Editing an antibody against an XRE family antidote protein

The target is a bacterial XRE family plasmid maintenance system antidote protein.

Target sequence: MNQTQVLRPATPGDVLLSQFLEPNRISQTALATYTGWTRKHVNQLCHGKVAITIDSALILAKVFGNDPDFWLDLQKKVDLWDALHSEDRRSRIDKARPFQLLAA

Starting antibody Fv, numbered sequentially along each chain: VH: EVQLVQSGAEVKKPGSSVKVSCKASGGTLSGYVISWVRQAPGQGLEWMGGILSSLGTTNYAQKFQGRVTITADESTSTAYMELSSLRSEDTAVYYCARRALFIIESASDSWGQGTLVTVSS VL: NFMLTQPHSVSESPGKTVTISCTRSSGSIEFSQIYWYQQRPGSAPTTVIYRNDQRASGVPDRFSGSIDSSSNSASLTISGLKTEDEADYYCQSFHYSTLTGVFGGGTKLTVL

In silico complex, binder last:
Amino acid sequence: MNQTQVLRPATPGDVLLSQFLEPNRISQTALATYTGWTRKHVNQLCHGKVAITIDSALILAKVFGNDPDFWLDLQKKVDLWDALHSEDRRSRIDKARPFQLLAA
Amino acid sequence: EVQLVQSGAEVKKPGSSVKVSCKASGGTLSGYVISWVRQAPGQGLEWMGGILSSLGTTNYAQKFQGRVTITADESTSTAYMELSSLRSEDTAVYYCARRALFIIESASDSWGQGTLVTVSS
Amino acid sequence: NFMLTQPHSVSESPGKTVTISCTRSSGSIEFSQIYWYQQRPGSAPTTVIYRNDQRASGVPDRFSGSIDSSSNSASLTISGLKTEDEADYYCQSFHYSTLTGVFGGGTKLTVL
């Protein structure tokens, strides 16, 4: 598919790496210490292998001093994009129809 | 520490536009939220909008939607706020403020010195 | 789509303690990041409290911030009041997800 017309949003992991860890020279090992996560889990999150959950968003918000919605909205945007660009999921969604109201 | 240096005072006629600049001297805009806030004479602080250029996001207060445009030029470390269709009630001091996405040490916002915009006929 | 309500003015004597409230009209304040600013006449605001209860650099420890979820409000408390504390004080709710930074109406603190 032509990616130049519709770009996939940055994942929470992309943002975590490029906007939080790399600019501040914070290692994934250090993040694991501050979050209580395993290094494997941190790595999977950073590479988009696991999604941000409610708990993950709350933990990241506490660690970085922002709001949980910051992380949840990033995940929601990529999930919506993925759903609408999956042929199987798009097909199921397209079967839905809006309600039609009867004249009063 | 980073200093936010704003453009100078302006006198404008009703119906025109103003564009205020905010340069992050000795720093960057990448990884920071730049907010624009105004204060009319004798009034409180009013949030106008903000930009996070590293993520390509901008948002505006509903009151200013359609009249305000906030942009950033990362190569010059300068943010801009343009307010169109000026009216006398837009007479105010306009501030920019910079806030990091992540703060490791104790932090405060960096605030610009303010830019007086006077709208008069 | 919410407002932050502050008392218009408060006053108290030097050496005493004052509390300035900031009440959120809708939605939980618990998930906001509340900031407090001090503004003296003719000057730009300066940050006193960030992220609900953290003092900005150089702010005396007699300034403190708190959140009360049951009343959906934030508070700035200034103990050991000094005449130099006389200023306007603003609360702000900031959300990184929307970049939204709604201000309270401001409170004029008079130290008598």

All structures and binding effects here are computed, and none has been tested experimentally.

What happens with heavy L to F at position 101, heavy F to P at position 102 and light S to W at position 97?

Result: This mutant is predicted to bind far worse than the starting design, which remains the baseline. Heavy L101 and F102 originally cover a largely hydrophobic target patch including F20, F64 and F70, while light S97 makes a backbone hydrogen bond with target D67. The mutant cannot be placed reliably, so the damage cannot be traced to one edit.

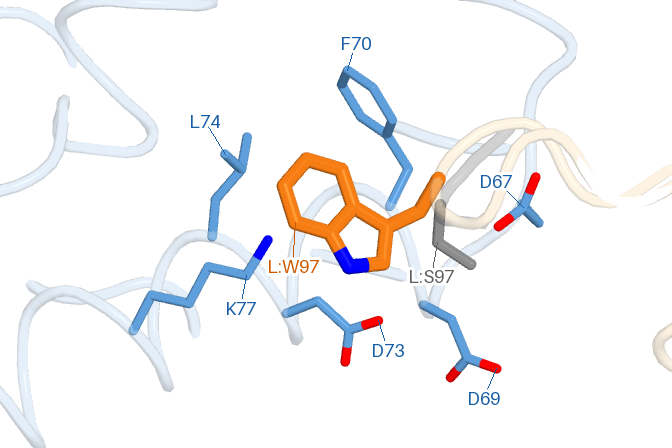
Light S to W at position 97 is overlaid on the baseline pose near target D67, D69 and F70, with the old side chain gray, the new one orange and target residues blue. Dashes in these pictures mark polar contacts in a single prediction; the text goes by what most predictions agree on, which may be fewer bonds.

What about heavy G to R at position 31, heavy S to D at position 54 and light S to A at position 97?

Result: The predicted effect is negative, and the baseline stands. Heavy G31 only grazes target Q19, but heavy S54 hydrogen bonds to it, and light S97 sits against target D67, D69 and F70. Losing either serine could matter, though no dependable model of the new contacts emerges.

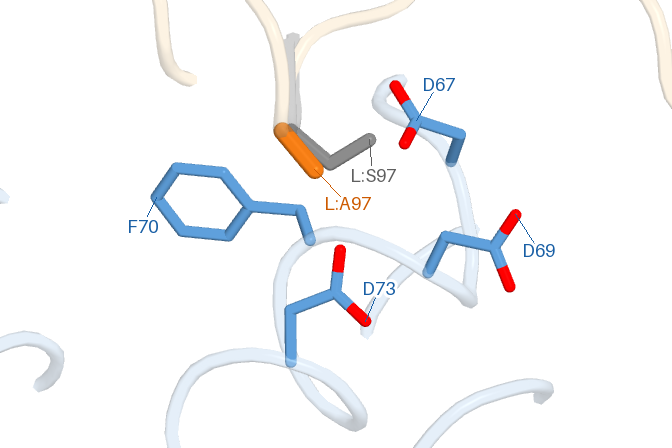
Light S to A at position 97 is overlaid on the baseline pose beside target D67, D69 and F70.

How do heavy G to N at position 31, heavy F to I at position 102 and light H to E at position 95 fare?

Result: Predicted binding is about the same, so none is kept. Heavy I102 retains target N24 and F64 but loses F20 and I26. Meanwhile heavy N31 reaches target P23, heavy I103 meets target F64 and light Q33 meets target G65. Light position 95 stays peripheral. The gains may offset the lost ring.

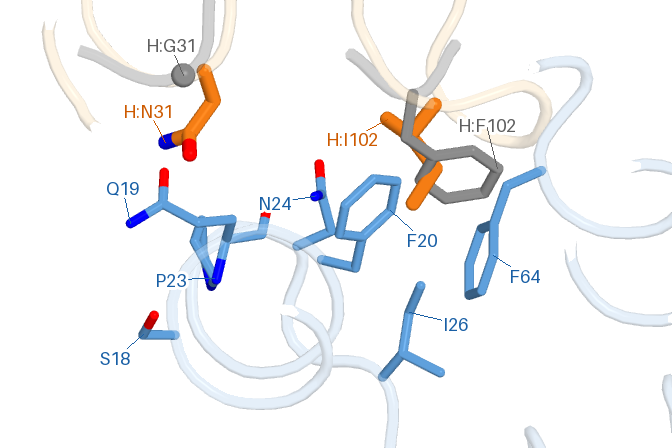
Heavy F to I at position 102 and G to N at position 31 appear with target F20, P23, N24 and F64.

What does heavy I to V at position 104 do?

Result: Predicted binding hardly moves, and the baseline is retained. Valine, one carbon smaller, nearly loses touch with target N24, and heavy L55 slips off target Q19. Neither loss appears costly here.

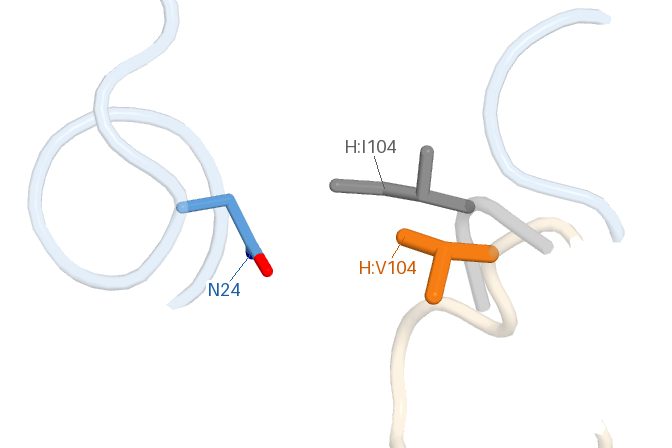
Heavy I to V at position 104 is shown beside target N24.

What follows from heavy I to F at position 103, heavy A to Y at position 107 and light S to Y at position 32?

Result: The mutant is predicted to bind better and becomes the baseline, with all three edits. None of the old residues holds a steady target contact. Now light Y32, in CDR-L1, lies against target D67 and D69 and hydrogen bonds to D69, while heavy F103 only brushes target N24 and heavy Y107 makes no lasting contact. Elsewhere, light F31 gains target L58 and P68, and heavy L101 gains target Q19. Tyrosine can carry a hydroxyl to a carboxylate beyond serine's reach, a plausible benefit, but this mutant does not separate the edits.

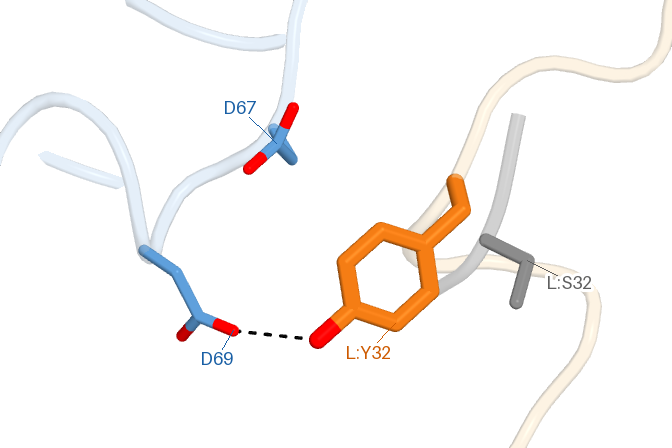
Light S to Y at position 32 is shown with target D67 and D69.

How does the complex respond to heavy L to I at position 55, light F to I at position 94 and light H to N at position 95?

Result: These edits are predicted to destabilize it greatly and are dropped. Heavy L55, in CDR-H2, spans target V15, Q19 and F70, whereas isoleucine, branching nearer the backbone, keeps only V15. Light positions 94 and 95 still just skim target D67, but light S97 trades its hydrogen bonds with D67 for one with target D73. Either disturbance could contribute.

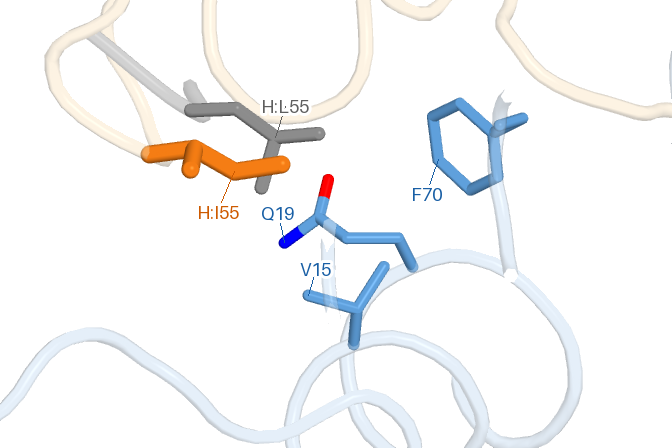
Heavy L to I at position 55 appears with target V15, Q19 and F70.

What if heavy L to I at position 55 comes with light Y to S at position 32 and light S to F at position 97?

Result: The predicted effect is strongly negative, leaving the baseline in place. The edits remove both light-chain hydroxyls that bond to target D67 and D69 from their positions, and alter the leucine lying on target V15. With no trustworthy pose, their shares are unknown.

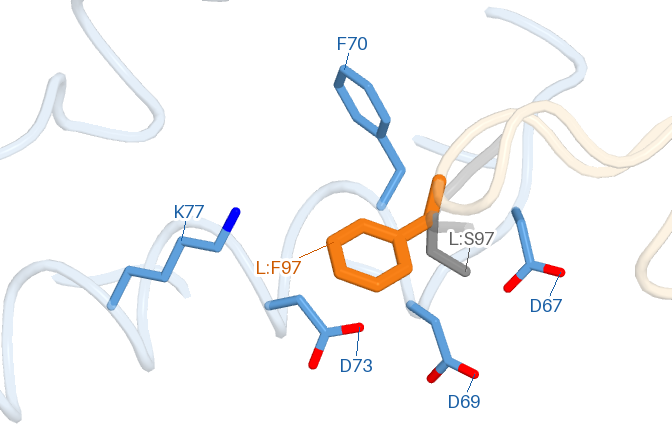
Light S to F at position 97 is drawn near target D67, D69 and F70.

And light S to F at position 97 alone?

Result: This mutant is predicted to bind far worse and is set aside. Light S97, in CDR-L3, bonds to target D67 through both backbone and side chain and rests against D69. Phenylalanine lacks the hydroxyl and may be too bulky. That explanation is an inference, since the mutant's placement is uncertain, but the single edit suffices for a large loss.

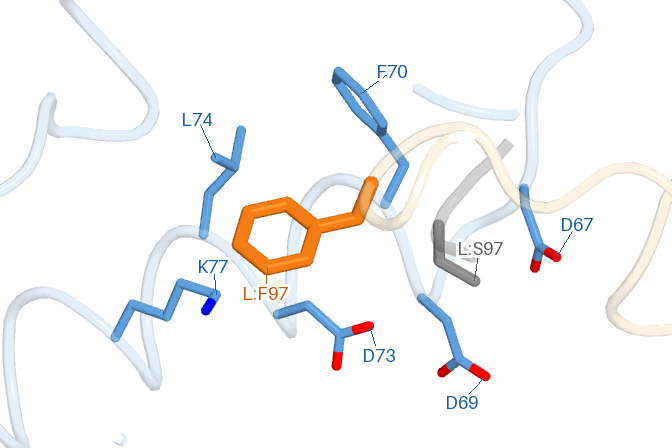
Light S to F at position 97 is shown among target D67, D69, F70, D73 and L74.

What comes of heavy T to K at position 57, heavy I to V at position 104 and light H to N at position 95?

Result: The combination is predicted to destabilize the complex and is not kept. Heavy T57 has no regular target contact, but lysine there brings a positive charge near target K77. Heavy V104 still touches target N24 but loses the backbone hydrogen bond to it and the contact with I26. Light S97 again switches from target D67 to D73. Both mutants with light N95 show that switch, suggesting an indirect effect on the loop.

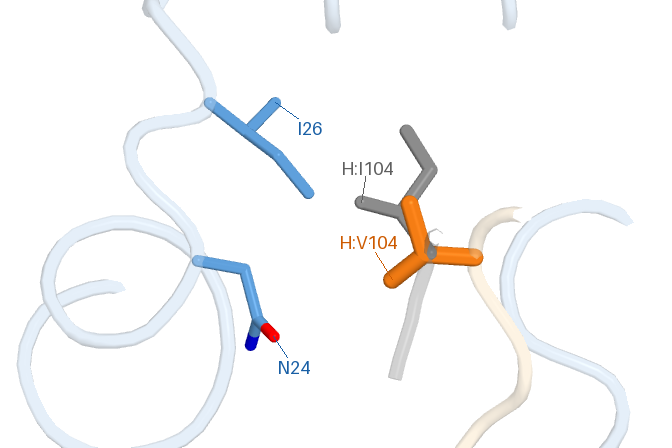
Heavy I to V at position 104 appears beside target N24 and I26.

What is the effect of light Y to F at position 96?

Result: The mutant is predicted to bind worse, so tyrosine stays. The ring still lies on target N66 and F70, and the backbone bond to D67 survives. New contacts even form with target G65, D67 and D69. However, light F31 leaves target L58 and P68, and heavy L101 leaves target Q19. Removing the hydroxyl may shift the wider fit, since the local contacts do not explain the loss.

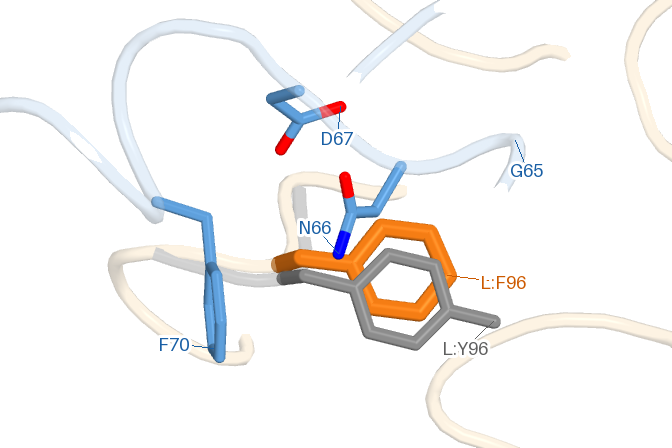
Light Y to F at position 96 is drawn with target G65, N66, D67 and F70.

How about heavy L to F at position 55, light F to M at position 94 and light S to R at position 97?

Result: A large negative effect is predicted, and the baseline holds. Heavy L55 and light S97 both sit directly against the target, so larger replacements may crowd it, while light F94 is marginal. No reliable pose is available to check this.

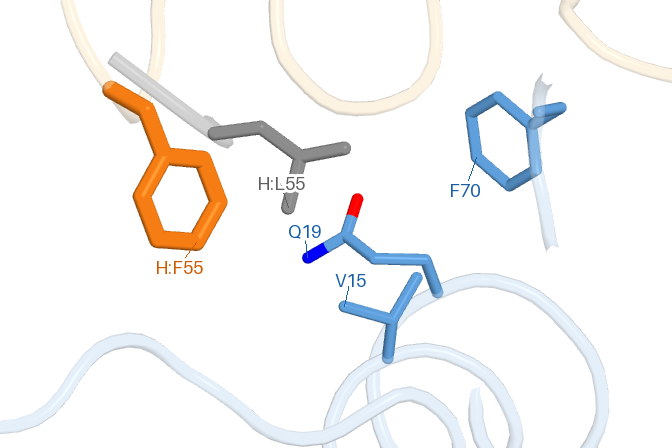
Heavy L to F at position 55 is overlaid on the baseline pose near target V15, Q19 and F70.

What do heavy S to R at position 54, heavy F to P at position 103 and light Y to I at position 96 do together?

Result: They are predicted to destabilize the complex severely and are discarded. They remove the serine bonded to target Q19 and the ring covering target N66 and F70, and proline may reshape CDR-H3. The binding arrangement is unresolved, so these remain possibilities.

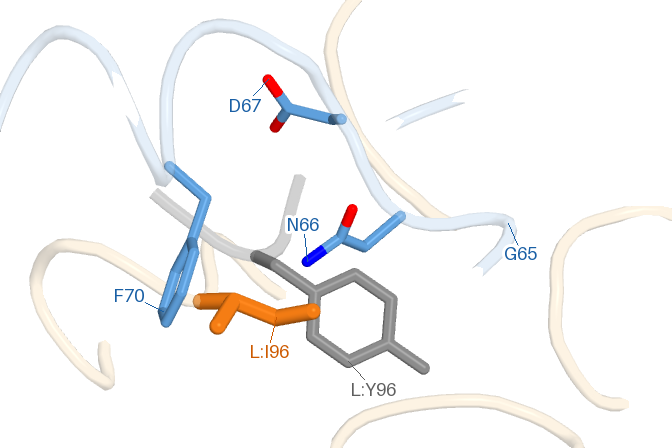
Light Y to I at position 96 appears with target N66, D67 and F70.

Does heavy F to Y at position 103 change things?

Result: The predicted effect is roughly neutral, and phenylalanine stays. Its faint contact with target N24 disappears, as does heavy L101's contact with target Q19. The added hydroxyl finds no steady partner on the target.

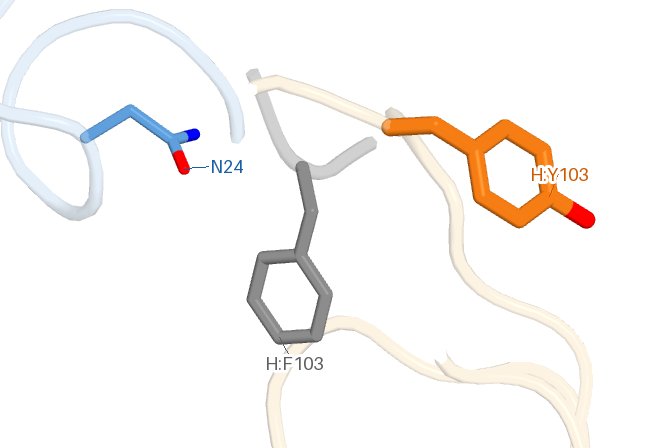
Heavy F to Y at position 103 is shown with target N24.

Where do heavy F to L at position 102, light Y to N at position 32 and light Q to L at position 33 lead?

Result: The mutant is predicted to bind much worse, so the baseline continues. In the baseline, heavy F102 covers target F20, N24, I26 and F64, light Y32 engages target D67 and D69, and light Q33 touches target G65. Shrinking both aromatic residues may weaken separate regions at once, though the new contacts cannot be assigned.

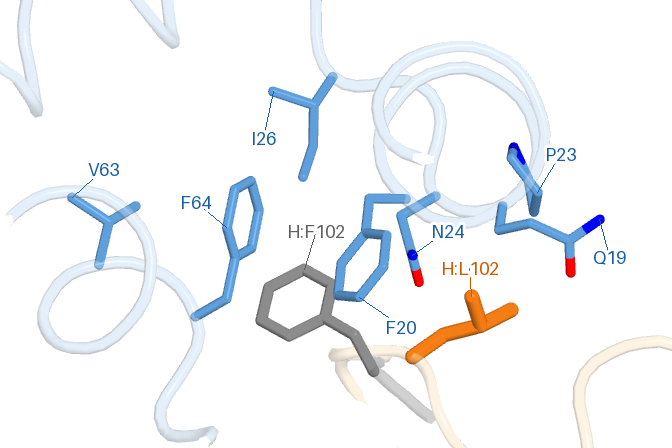
Heavy F to L at position 102 is drawn among target F20, N24, I26 and F64.

What does heavy G to R at position 31 do alone?

Result: It is predicted to stabilize the complex and joins the baseline. Glycine in this CDR-H1 position scarcely reaches target Q19, while arginine lies against both Q19 and P23. No salt bridge appears, so the benefit probably comes from packing by the long side chain. Asparagine, in an earlier neutral combination, reaches only P23. Arginine's earlier appearance in a losing mutant shows how companion edits or a different baseline can hide a useful change.

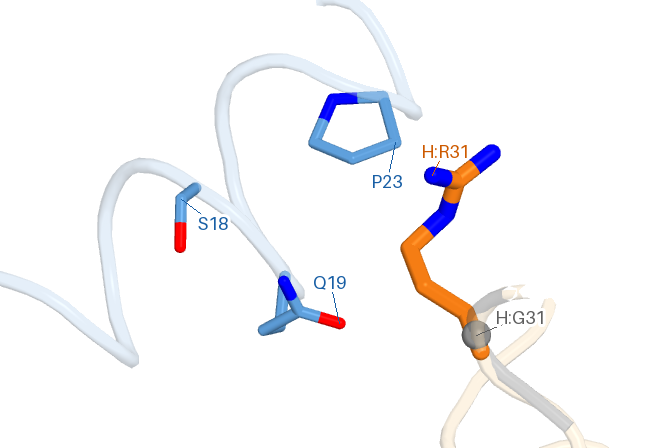
Heavy G to R at position 31 appears with target S18, Q19 and P23.

How does heavy I to V at position 104 fare on this baseline?

Result: Predicted binding is essentially unchanged, and isoleucine is retained. It contacts target I26, while valine contacts both N24 and I26. Either branched side chain seems adequate.

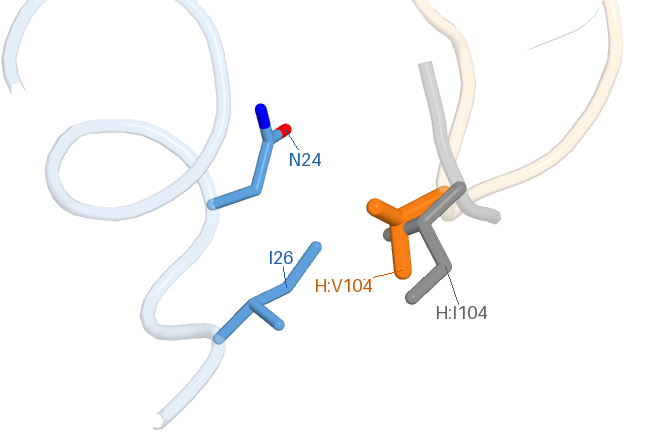
Heavy I to V at position 104 is drawn with target N24 and I26.

What happens with heavy L to D at position 101, light Y to D at position 32 and light S to K at position 97?

Result: The predicted effect is sharply negative, and none is adopted. One aspartate replaces a leucine lying on target F20 and F70, where burying charge should be costly. The other could repel target D67 and D69. Lysine might complement those acids, but it replaces the small serine bonded to D67. Without a credible pose, these are chemical inferences.

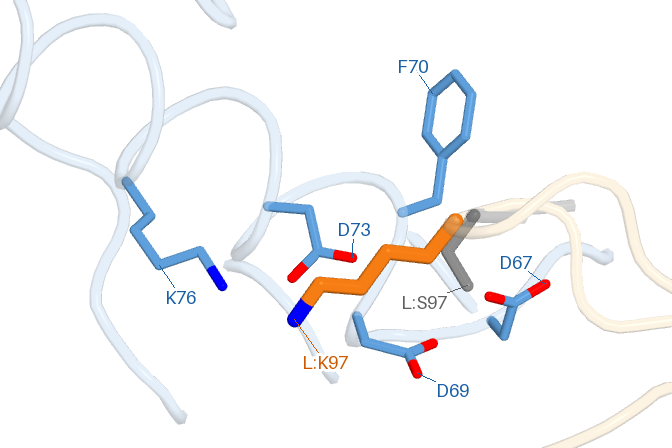
Light S to K at position 97 is overlaid on the baseline pose near target D67, D69, F70 and D73.

The best design overall carries heavy G to R at position 31, heavy I to F at position 103, heavy A to Y at position 107 and light S to Y at position 32. It is predicted to bind far better than the start, with moderate confidence in the modeled interface.

Final sequence: VH: EVQLVQSGAEVKKPGSSVKVSCKASGGTLSRYVISWVRQAPGQGLEWMGGILSSLGTTNYAQKFQGRVTITADESTSTAYMELSSLRSEDTAVYYCARRALFFIESYSDSWGQGTLVTVSS VL: NFMLTQPHSVSESPGKTVTISCTRSSGSIEFYQIYWYQQRPGSAPTTVIYRNDQRASGVPDRFSGSIDSSSNSASLTISGLKTEDEADYYCQSFHYSTLTGVFGGGTKLTVL

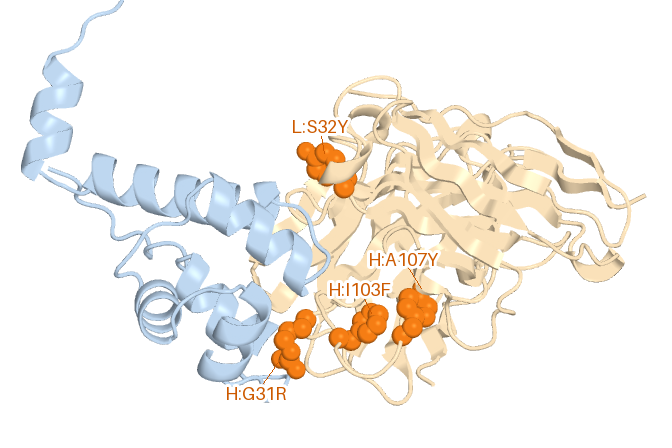
The final complex shows the target in pale blue and the antibody in pale orange, with side chains that differ from the start as orange spheres.

On the heavy chain, the predictions favor hydrophobic side chains over target V15, F20, I26, F64 and F70, supplied by L55, L101 and F102. Beside them, they favor heavy S54 hydrogen bonding to target Q19 and a long heavy R31 lying across target Q19 and P23. Heavy position 103 accepts phenylalanine or tyrosine, and 104 accepts isoleucine or valine.

On the light chain, they favor hydroxyl-bearing residues around the target's N66 to F70 stretch: Y32 reaching target D69, tyrosine over phenylalanine at 96, and a small S97 bonded to target D67. Every mutant replacing that serine is predicted to bind worse, although only phenylalanine is tested alone. The predictions argue against bulk there and, more tentatively because the edits come in groups, against reshaping heavy L55, putting proline in CDR-H3, burying charge on the hydrophobic patch or bringing like charges together.